A site built largely from loops poses a mixed chemical problem: prolines and aromatic rings offer nonpolar surface, while the backbone groups and charges among them need partners once water is displaced. Here the site belongs to a DUF192 domain-containing protein from Alphaproteobacteria, and the binder is a 66-residue miniprotein that meets it with two helices and a loop. All structures and outcomes below are computed predictions, and none has been measured.

Target sequence: MALLIALMLPLEARALAVRQLEIETKTGPRHFTVEIADTDATRAYGLMQRTELPADRGMLFDFIEPQPVAFWMKDTLIPLDMLFIDKRGLILRIHKQAVPESETPIPSGFPVRAVLEIGGGQSDRQGIAVGDRVRDPIFPAP

Starting binder: DDDKELFLILMQEIFRLEEKRHHKHHHHDNEDDDEELERLKELLRKLMKRHAGGARVMVFPDDDDQ

A model of the two together, with the target as the first chain:
Amino acid sequence: MALLIALMLPLEARALAVRQLEIETKTGPRHFTVEIADTDATRAYGLMQRTELPADRGMLFDFIEPQPVAFWMKDTLIPLDMLFIDKRGLILRIHKQAVPESETPIPSGFPVRAVLEIGGGQSDRQGIAVGDRVRDPIFPAP
Amino acid sequence: DDDKELFLILMQEIFRLEEKRHHKHHHHDNEDDDEELERLKELLRKLMKRHAGGARVMVFPDDDDQ
């Protein structure tokens, strides 16, 4: 009994780190529980193969240093909104309703510190807009 | 290198055309811009296929790309 529980703990520890982050919108804060992709391997895989993403969940792709990036939806089975975020935590672009499995590129257009992926349509439902600020430890405090 | 420069040009031009298309209005009557946008996206897709492989995201490594 106890040995089986101990063996399962290492498997659960292989999951991505999870943090709470906040987006300041015109009508108040929005809270997300996000998985953190901050290595080459975790960013490369992203949300591939997921069949659902709850409304308050997402993935924060941390590129460590601001840099231009391009995404696609290869092997990604659910629609996503992509929020392109600069080093200050400012949302500079939102790509809405990225099409599942599409290999059509979605470039940042400029250097970004991070990209937040949330469920397709959630930026509209939650009132999240370009110019809103993301609060997370990777960004400086106001 | 030529691929990094191409990547930067393509991302900026695609972004510019997409912003022009969506500014204050969902539709602009400009078929030439739409056709150019599709061509640029196809070029970027080929570049991503070459450099990103099976990954969700493409970056060009910075100064430590020796």

Each trial alters the reference, the best binder so far, and is compared with it. Substitutions carry forward only when a variant becomes the new reference.

## Trial 1: Positions 45 and 48

What happens when the binder's second helix takes Arg45 to Lys and Met48 to Lys?

The variant ranks worse. Lys45 keeps arginine's neighbours and adds a salt bridge to target Glu103. Binder Met48, however, lies against target Ala70, Phe71, Trp72 and Pro105, and lysine retains only Trp72. The lost nonpolar contact probably outweighs the new bridge, though the substitutions are not tested separately.

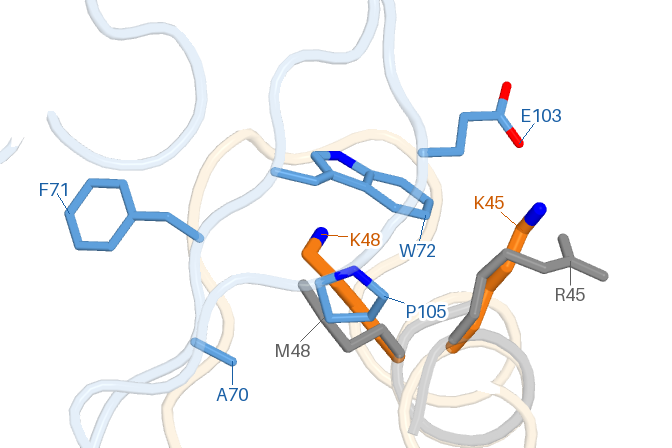
Arg45 to Lys and Met48 to Lys, with old side chains gray, new ones orange, and target Ala70, Phe71, Trp72, Glu103 and Pro105 blue. These views use one predicted model apiece and draw its polar contacts as dashes; the text goes by what most predictions agree on, which may be fewer bonds.

## Trial 2: Position 56

How does Arg56 to Ile, in the binder's loop, fare?

It ranks far worse. Arg56 pairs its backbone with those of target Ala44 and Trp72, rests against target Met48, hydrogen-bonds to target Thr76 and forms a salt bridge with target Glu117. With isoleucine, the binder cannot be placed reliably. A short, branched hydrocarbon presumably lacks the reach and charge this spot calls for.

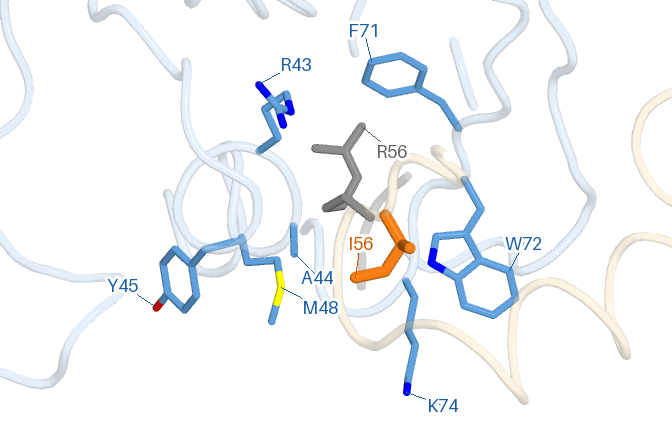
Arg56 to Ile, with target Ala44, Met48 and Trp72.

## Trial 3: Positions 14, 44, 53 and 56

What follows from Ile14 to Asp and Leu44 to Tyr in the helices, with Gly53 to Glu and Arg56 to Ile in the loop?

The design comes out far behind in the prediction, with no dependable placement. In the reference, Ile14 and Leu44 cover target Pro107, Leu44 also meets target Pro105, and Gly53 only grazes the target. Arg56 to Ile is damaging enough alone, so little can be learned about the other substitutions.

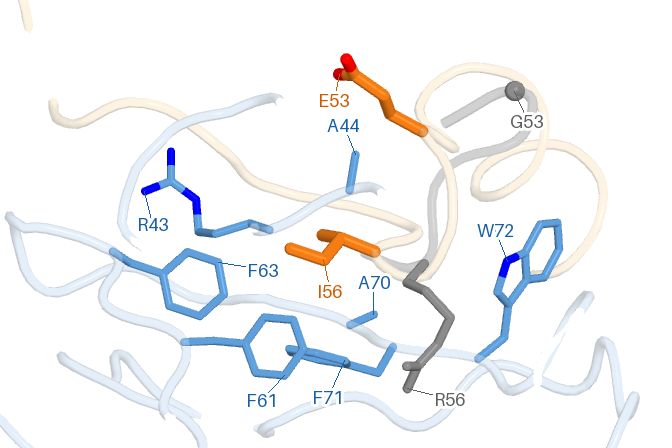
Arg56 to Ile and Gly53 to Glu, with target Ala44, Phe71 and Trp72.

## Trial 4: Position 11

Does Met11 to Lys, in the first helix, help or hurt?

This variant is predicted to bind worse. Methionine spans target Pro68, Val69, Pro107 and Gly109, whereas lysine touches only Pro68. Binder Val59 also loses contact with target Gln67. A long, charged side chain with no acidic partner seems poorly suited to the space between these target loops.

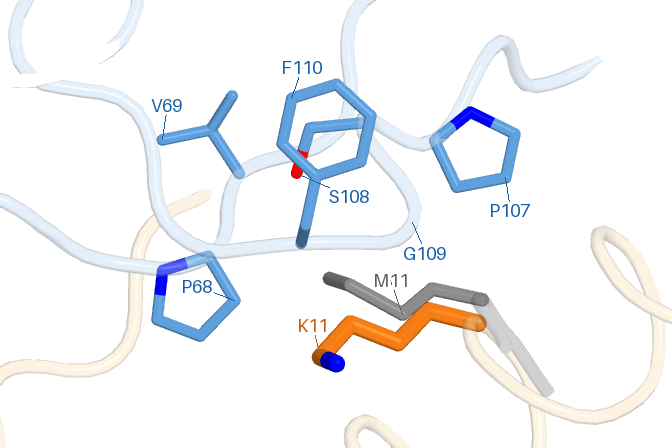
Met11 to Lys, with target Pro68, Val69, Pro107 and Gly109.

## Trial 5: Positions 7 and 58

Where do Phe7 to Trp in the first helix and Met58 to Leu in the loop leave the design?

It ranks better and becomes the reference, carrying both substitutions. Trp7 stays on target Val69 and Ala70, although it and binder Leu8 lose contact with target Pro68. Leu58 preserves the backbone hydrogen bond to target Ala70. These contacts do not explain the gain, and neither substitution can be credited alone.

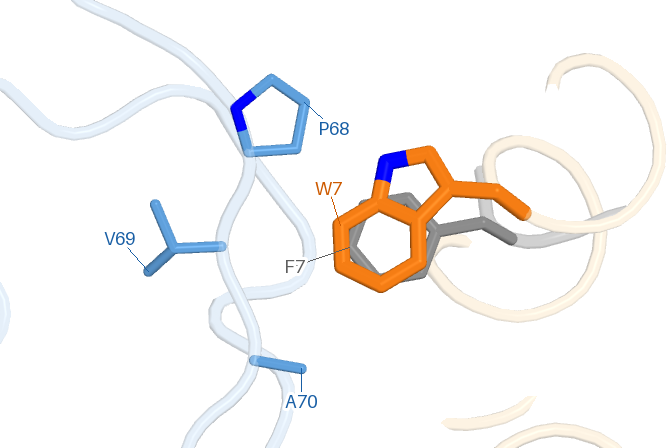
Phe7 to Trp, with target Pro68, Val69 and Ala70.

## Trial 6: Position 55

What does adding a hydroxyl to the loop, through Ala55 to Ser, do?

The ranking stays about the same, so alanine remains. Both residues sit against target Ala44 and hydrogen-bond to target Trp72 through their backbone. The hydroxyl finds no new partner.

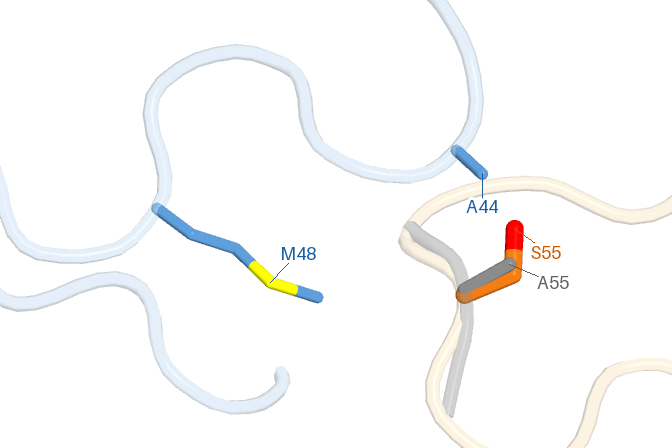
Ala55 to Ser, with target Ala44 and Met48.

## Trial 7: Position 56

How does the loop respond to Arg56 to Leu?

The binder is predicted to bind far worse, and its position on the target becomes uncertain. Leucine branches farther from the backbone than isoleucine yet also does badly. The likelier problem is therefore the loss of arginine's polar links, including those to target Thr76 and Glu117.

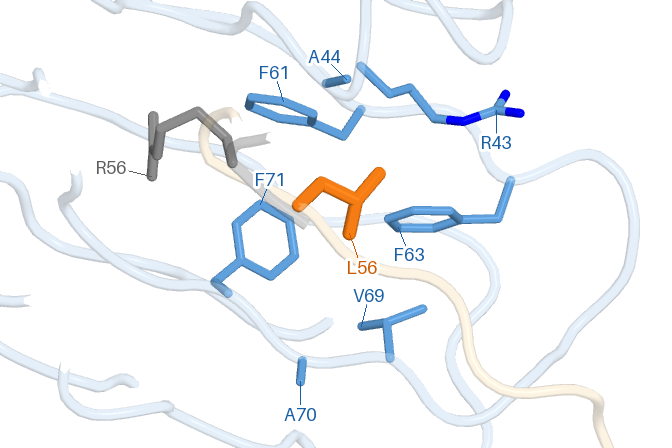
Arg56 to Leu, with target Arg43, Ala44 and Phe71.

## Trial 8: Position 11

What is the effect of Met11 to Asn in the first helix?

It comes out ahead in the prediction, and Asn11 joins the reference. Methionine makes broad contact with target Pro68, Val69, Pro107, Ser108 and Gly109. Asparagine still touches Pro107 and hydrogen-bonds to the target backbone at Val69 and Gly109. Its short, neutral amide appears to bridge the two loops in a way that lysine does not.

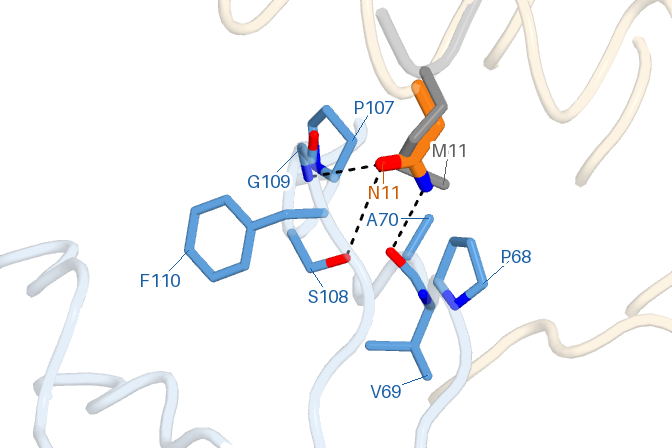
Met11 to Asn, with target Val69, Pro107 and Gly109.

## Trial 9: Positions 12, 49, 57 and 59

How do Gln12 to Asn and Lys49 to Met in the helices combine with Val57 to Tyr and Val59 to Glu in the loop?

The variant ranks about level, and none is kept. Position 12 remains peripheral, and Met49 stays against target Trp72. Tyr57 adds a hydrogen bond to target Arg43 and contact with target Ala44, while binder Arg56 gains target Phe71. Glu59 hydrogen-bonds to target Gln67 but gives up target Phe63 and Val69 and approaches the like charge of target Asp40. Gains and losses may cancel.

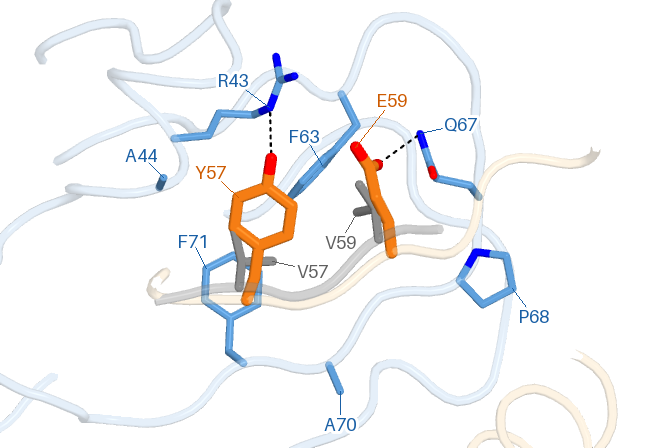
Val57 to Tyr and Val59 to Glu, with target Arg43, Phe63, Gln67 and Phe71.

## Trial 10: Positions 11, 56, 57 and 59

What comes of Asn11 to Phe together with Arg56 to Phe, Val57 to Arg and Val59 to Leu?

The design ranks far worse, and no trustworthy complex emerges. It removes the bridging amide, the arginine that reaches target Glu117, and the valines lying on target Phe63. Losing Arg56 could be enough, and an arginine next door evidently does not rescue this combination.

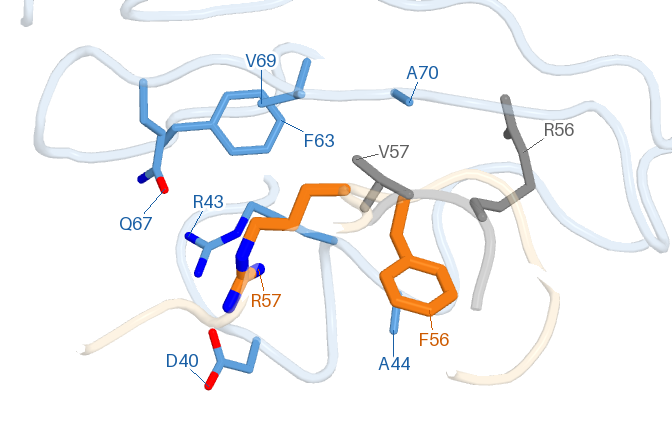
Arg56 to Phe and Val57 to Arg, laid onto the reference's pose, with target Asp40, Arg43, Ala44 and Phe63.

## Trial 11: Position 52

Does Ala52 to Trp, in the loop, make a difference?

Yes, it falls far behind in the prediction. Alanine and tryptophan both merely brush target Trp72, so the contacts offer no explanation. One possibility is that the bulky ring disturbs the shape of the loop leading to binder Arg56.

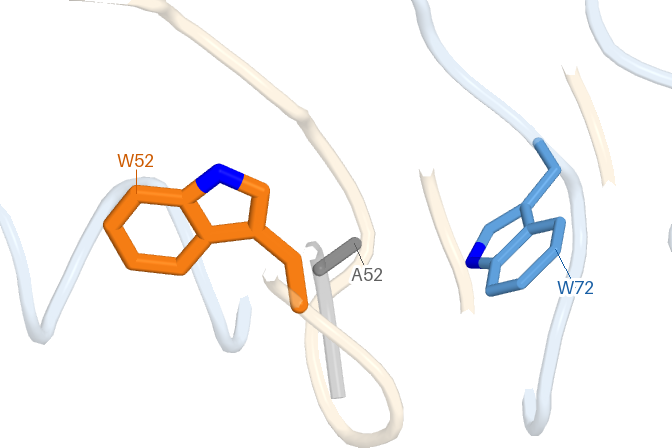
Ala52 to Trp, with target Trp72.

## Trial 12: Positions 49 and 58

What about Lys49 to Arg in the second helix with Leu58 to Phe in the loop?

Predicted binding is essentially unchanged, and the reference stands. Arg49 remains on target Trp72 and adds a salt bridge to target Glu103, while binder Met48 loses target Phe71. Phe58 keeps the backbone bond to target Ala70. The new bridge may be worth little, or be offset by the lost contact.

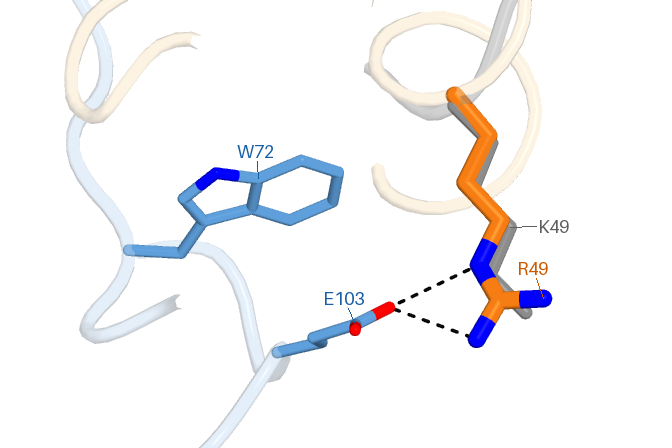
Lys49 to Arg, with target Trp72 and Glu103.

## Trial 13: Positions 11, 55, 57 and 60

How does the binder take Asn11 to Ser along with Ala55 to Asn, Val57 to Thr and Phe60 to Met in the loop?

It ranks far worse and has no reliable docked arrangement. Serine may be too short to link target Val69 and Gly109, and threonine brings a hydroxyl where valine meets target Phe63 and Phe71. Ala55 touches target Ala44 in the reference, and Phe60 hardly reaches the target. The cause cannot be assigned to any one substitution.

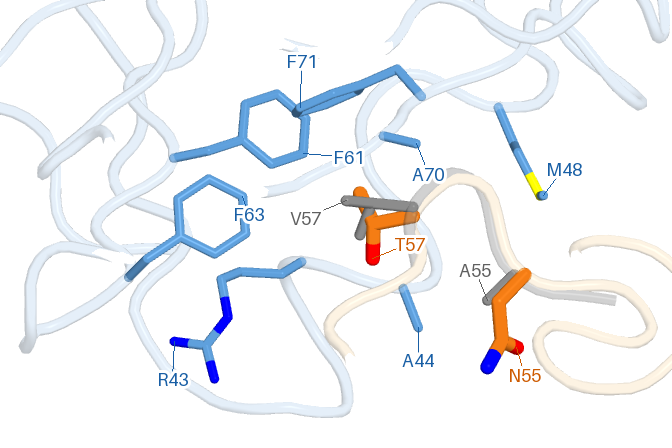
Val57 to Thr and Ala55 to Asn, with target Ala44, Phe63 and Phe71.

## Trial 14: Position 58

What changes with Leu58 to His in the loop?

The two designs rank about equally, so leucine stays. Histidine makes the same backbone hydrogen bond to target Ala70 as methionine, leucine and phenylalanine. This position seems to contribute mainly through its main chain.

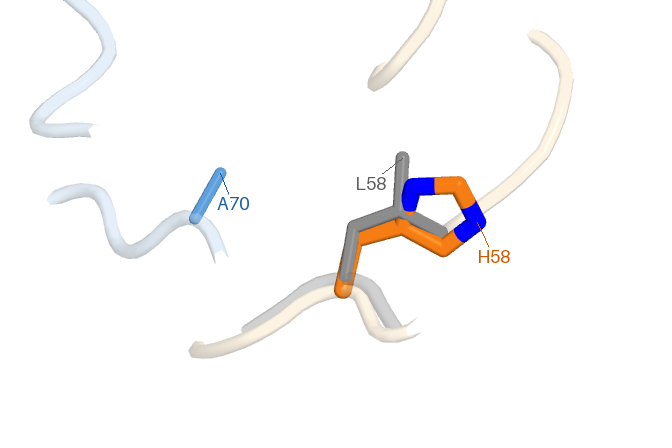
Leu58 to His, with target Ala70.

## Trial 15: Positions 12 and 48

How do Gln12 to Glu and Met48 to Ala, one in each helix, turn out?

The variant is predicted to bind far worse. Position 12 only skims target Gly109 either way. Ala48 keeps target Trp72 but loses target Ala70, Phe71 and Pro105, and a new contact between binder Val57 and target Phe61 does not compensate. As in trial 1, uncovering this patch is the likely, though not isolated, cause.

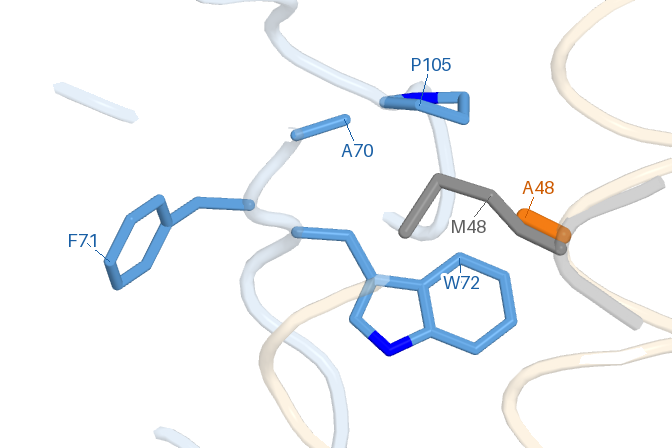
Binder Met48 to Ala, with target Ala70, Phe71, Trp72 and Pro105.

## Trial 16: Position 55

What happens when Ala55 to Lys puts a charge in the loop?

The ranking hardly moves, and the reference is retained. Like alanine and serine, lysine touches target Ala44 and bonds to target Trp72 through its backbone. The charge gains no partner and presumably stays in water.

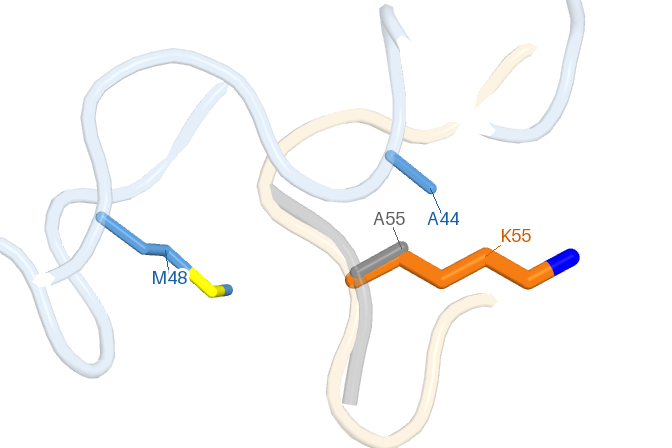
Ala55 to Lys, with target Ala44 and Met48.

## Trial 17: Positions 9, 48, 53 and 55

What results from Ile9 to Arg and Met48 to Phe in the helices, with Gly53 to Pro and Ala55 to Ser in the loop?

The design comes out ahead in the prediction, and all four are kept. Phe48 covers target Ala70, Phe71, Trp72 and Pro105 as methionine does, and binder Val57 gains target Phe61. Position 9 makes no lasting contact, position 53 stays marginal, and Ser55, neutral in trial 6, keeps alanine's contacts. The aromatic ring may fit more snugly, or proline may stiffen the loop, but neither is tested alone.

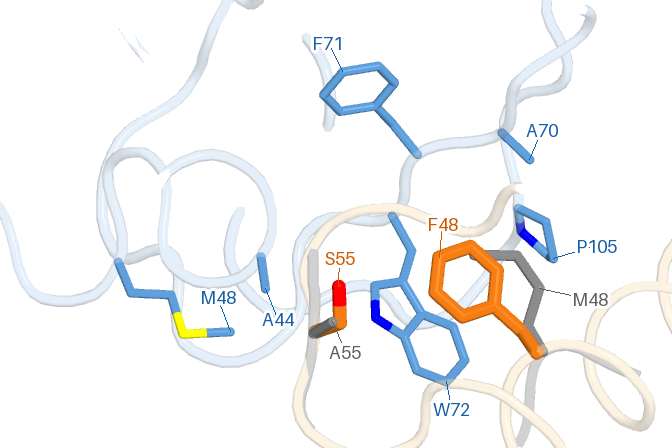
Binder Met48 to Phe and Ala55 to Ser, with target Ala44, Phe71, Trp72 and Pro105.

## What the predictions favor

The design from trial 17 is the best overall. It ranks far better than the start, and its interface is predicted with confidence.

Final binder: DDDKELWLRLNQEIFRLEEKRHHKHHHHDNEDDDEELERLKELLRKLFKRHAPGSRVLVFPDDDDQ

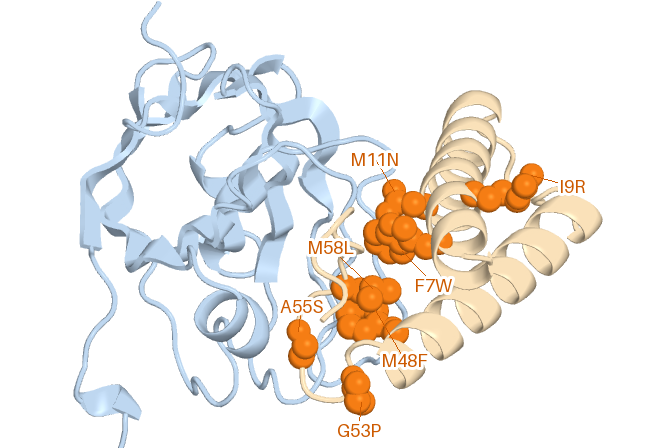
The whole final complex, with the target pale blue, the binder pale orange and side chains that differ from the start as orange spheres.

On the binder's helices, the predictions favor a short, neutral amide at position 11 to bridge the target's backbone, and a large nonpolar side chain at 48 against target Phe71, Trp72 and Pro105. Binder Trp7, Ile14, Phe15 and Leu44 supply further nonpolar contact, while binder Glu18 and Lys49 pair with target Arg93 and Glu103, respectively. None of these supporting positions is tested alone.

In the loop, the clearest preference is for Arg56, reaching target Thr76 and Glu117. Beside it, binder Val57 and Val59 meet the target's phenylalanine-rich surface, and positions 55 and 58 provide backbone hydrogen bonds while accepting varied side chains. The predictions argue against hydrophobic replacements for Arg56, lysine at 11, tryptophan at 52 and, less directly, a small or charged residue at 48.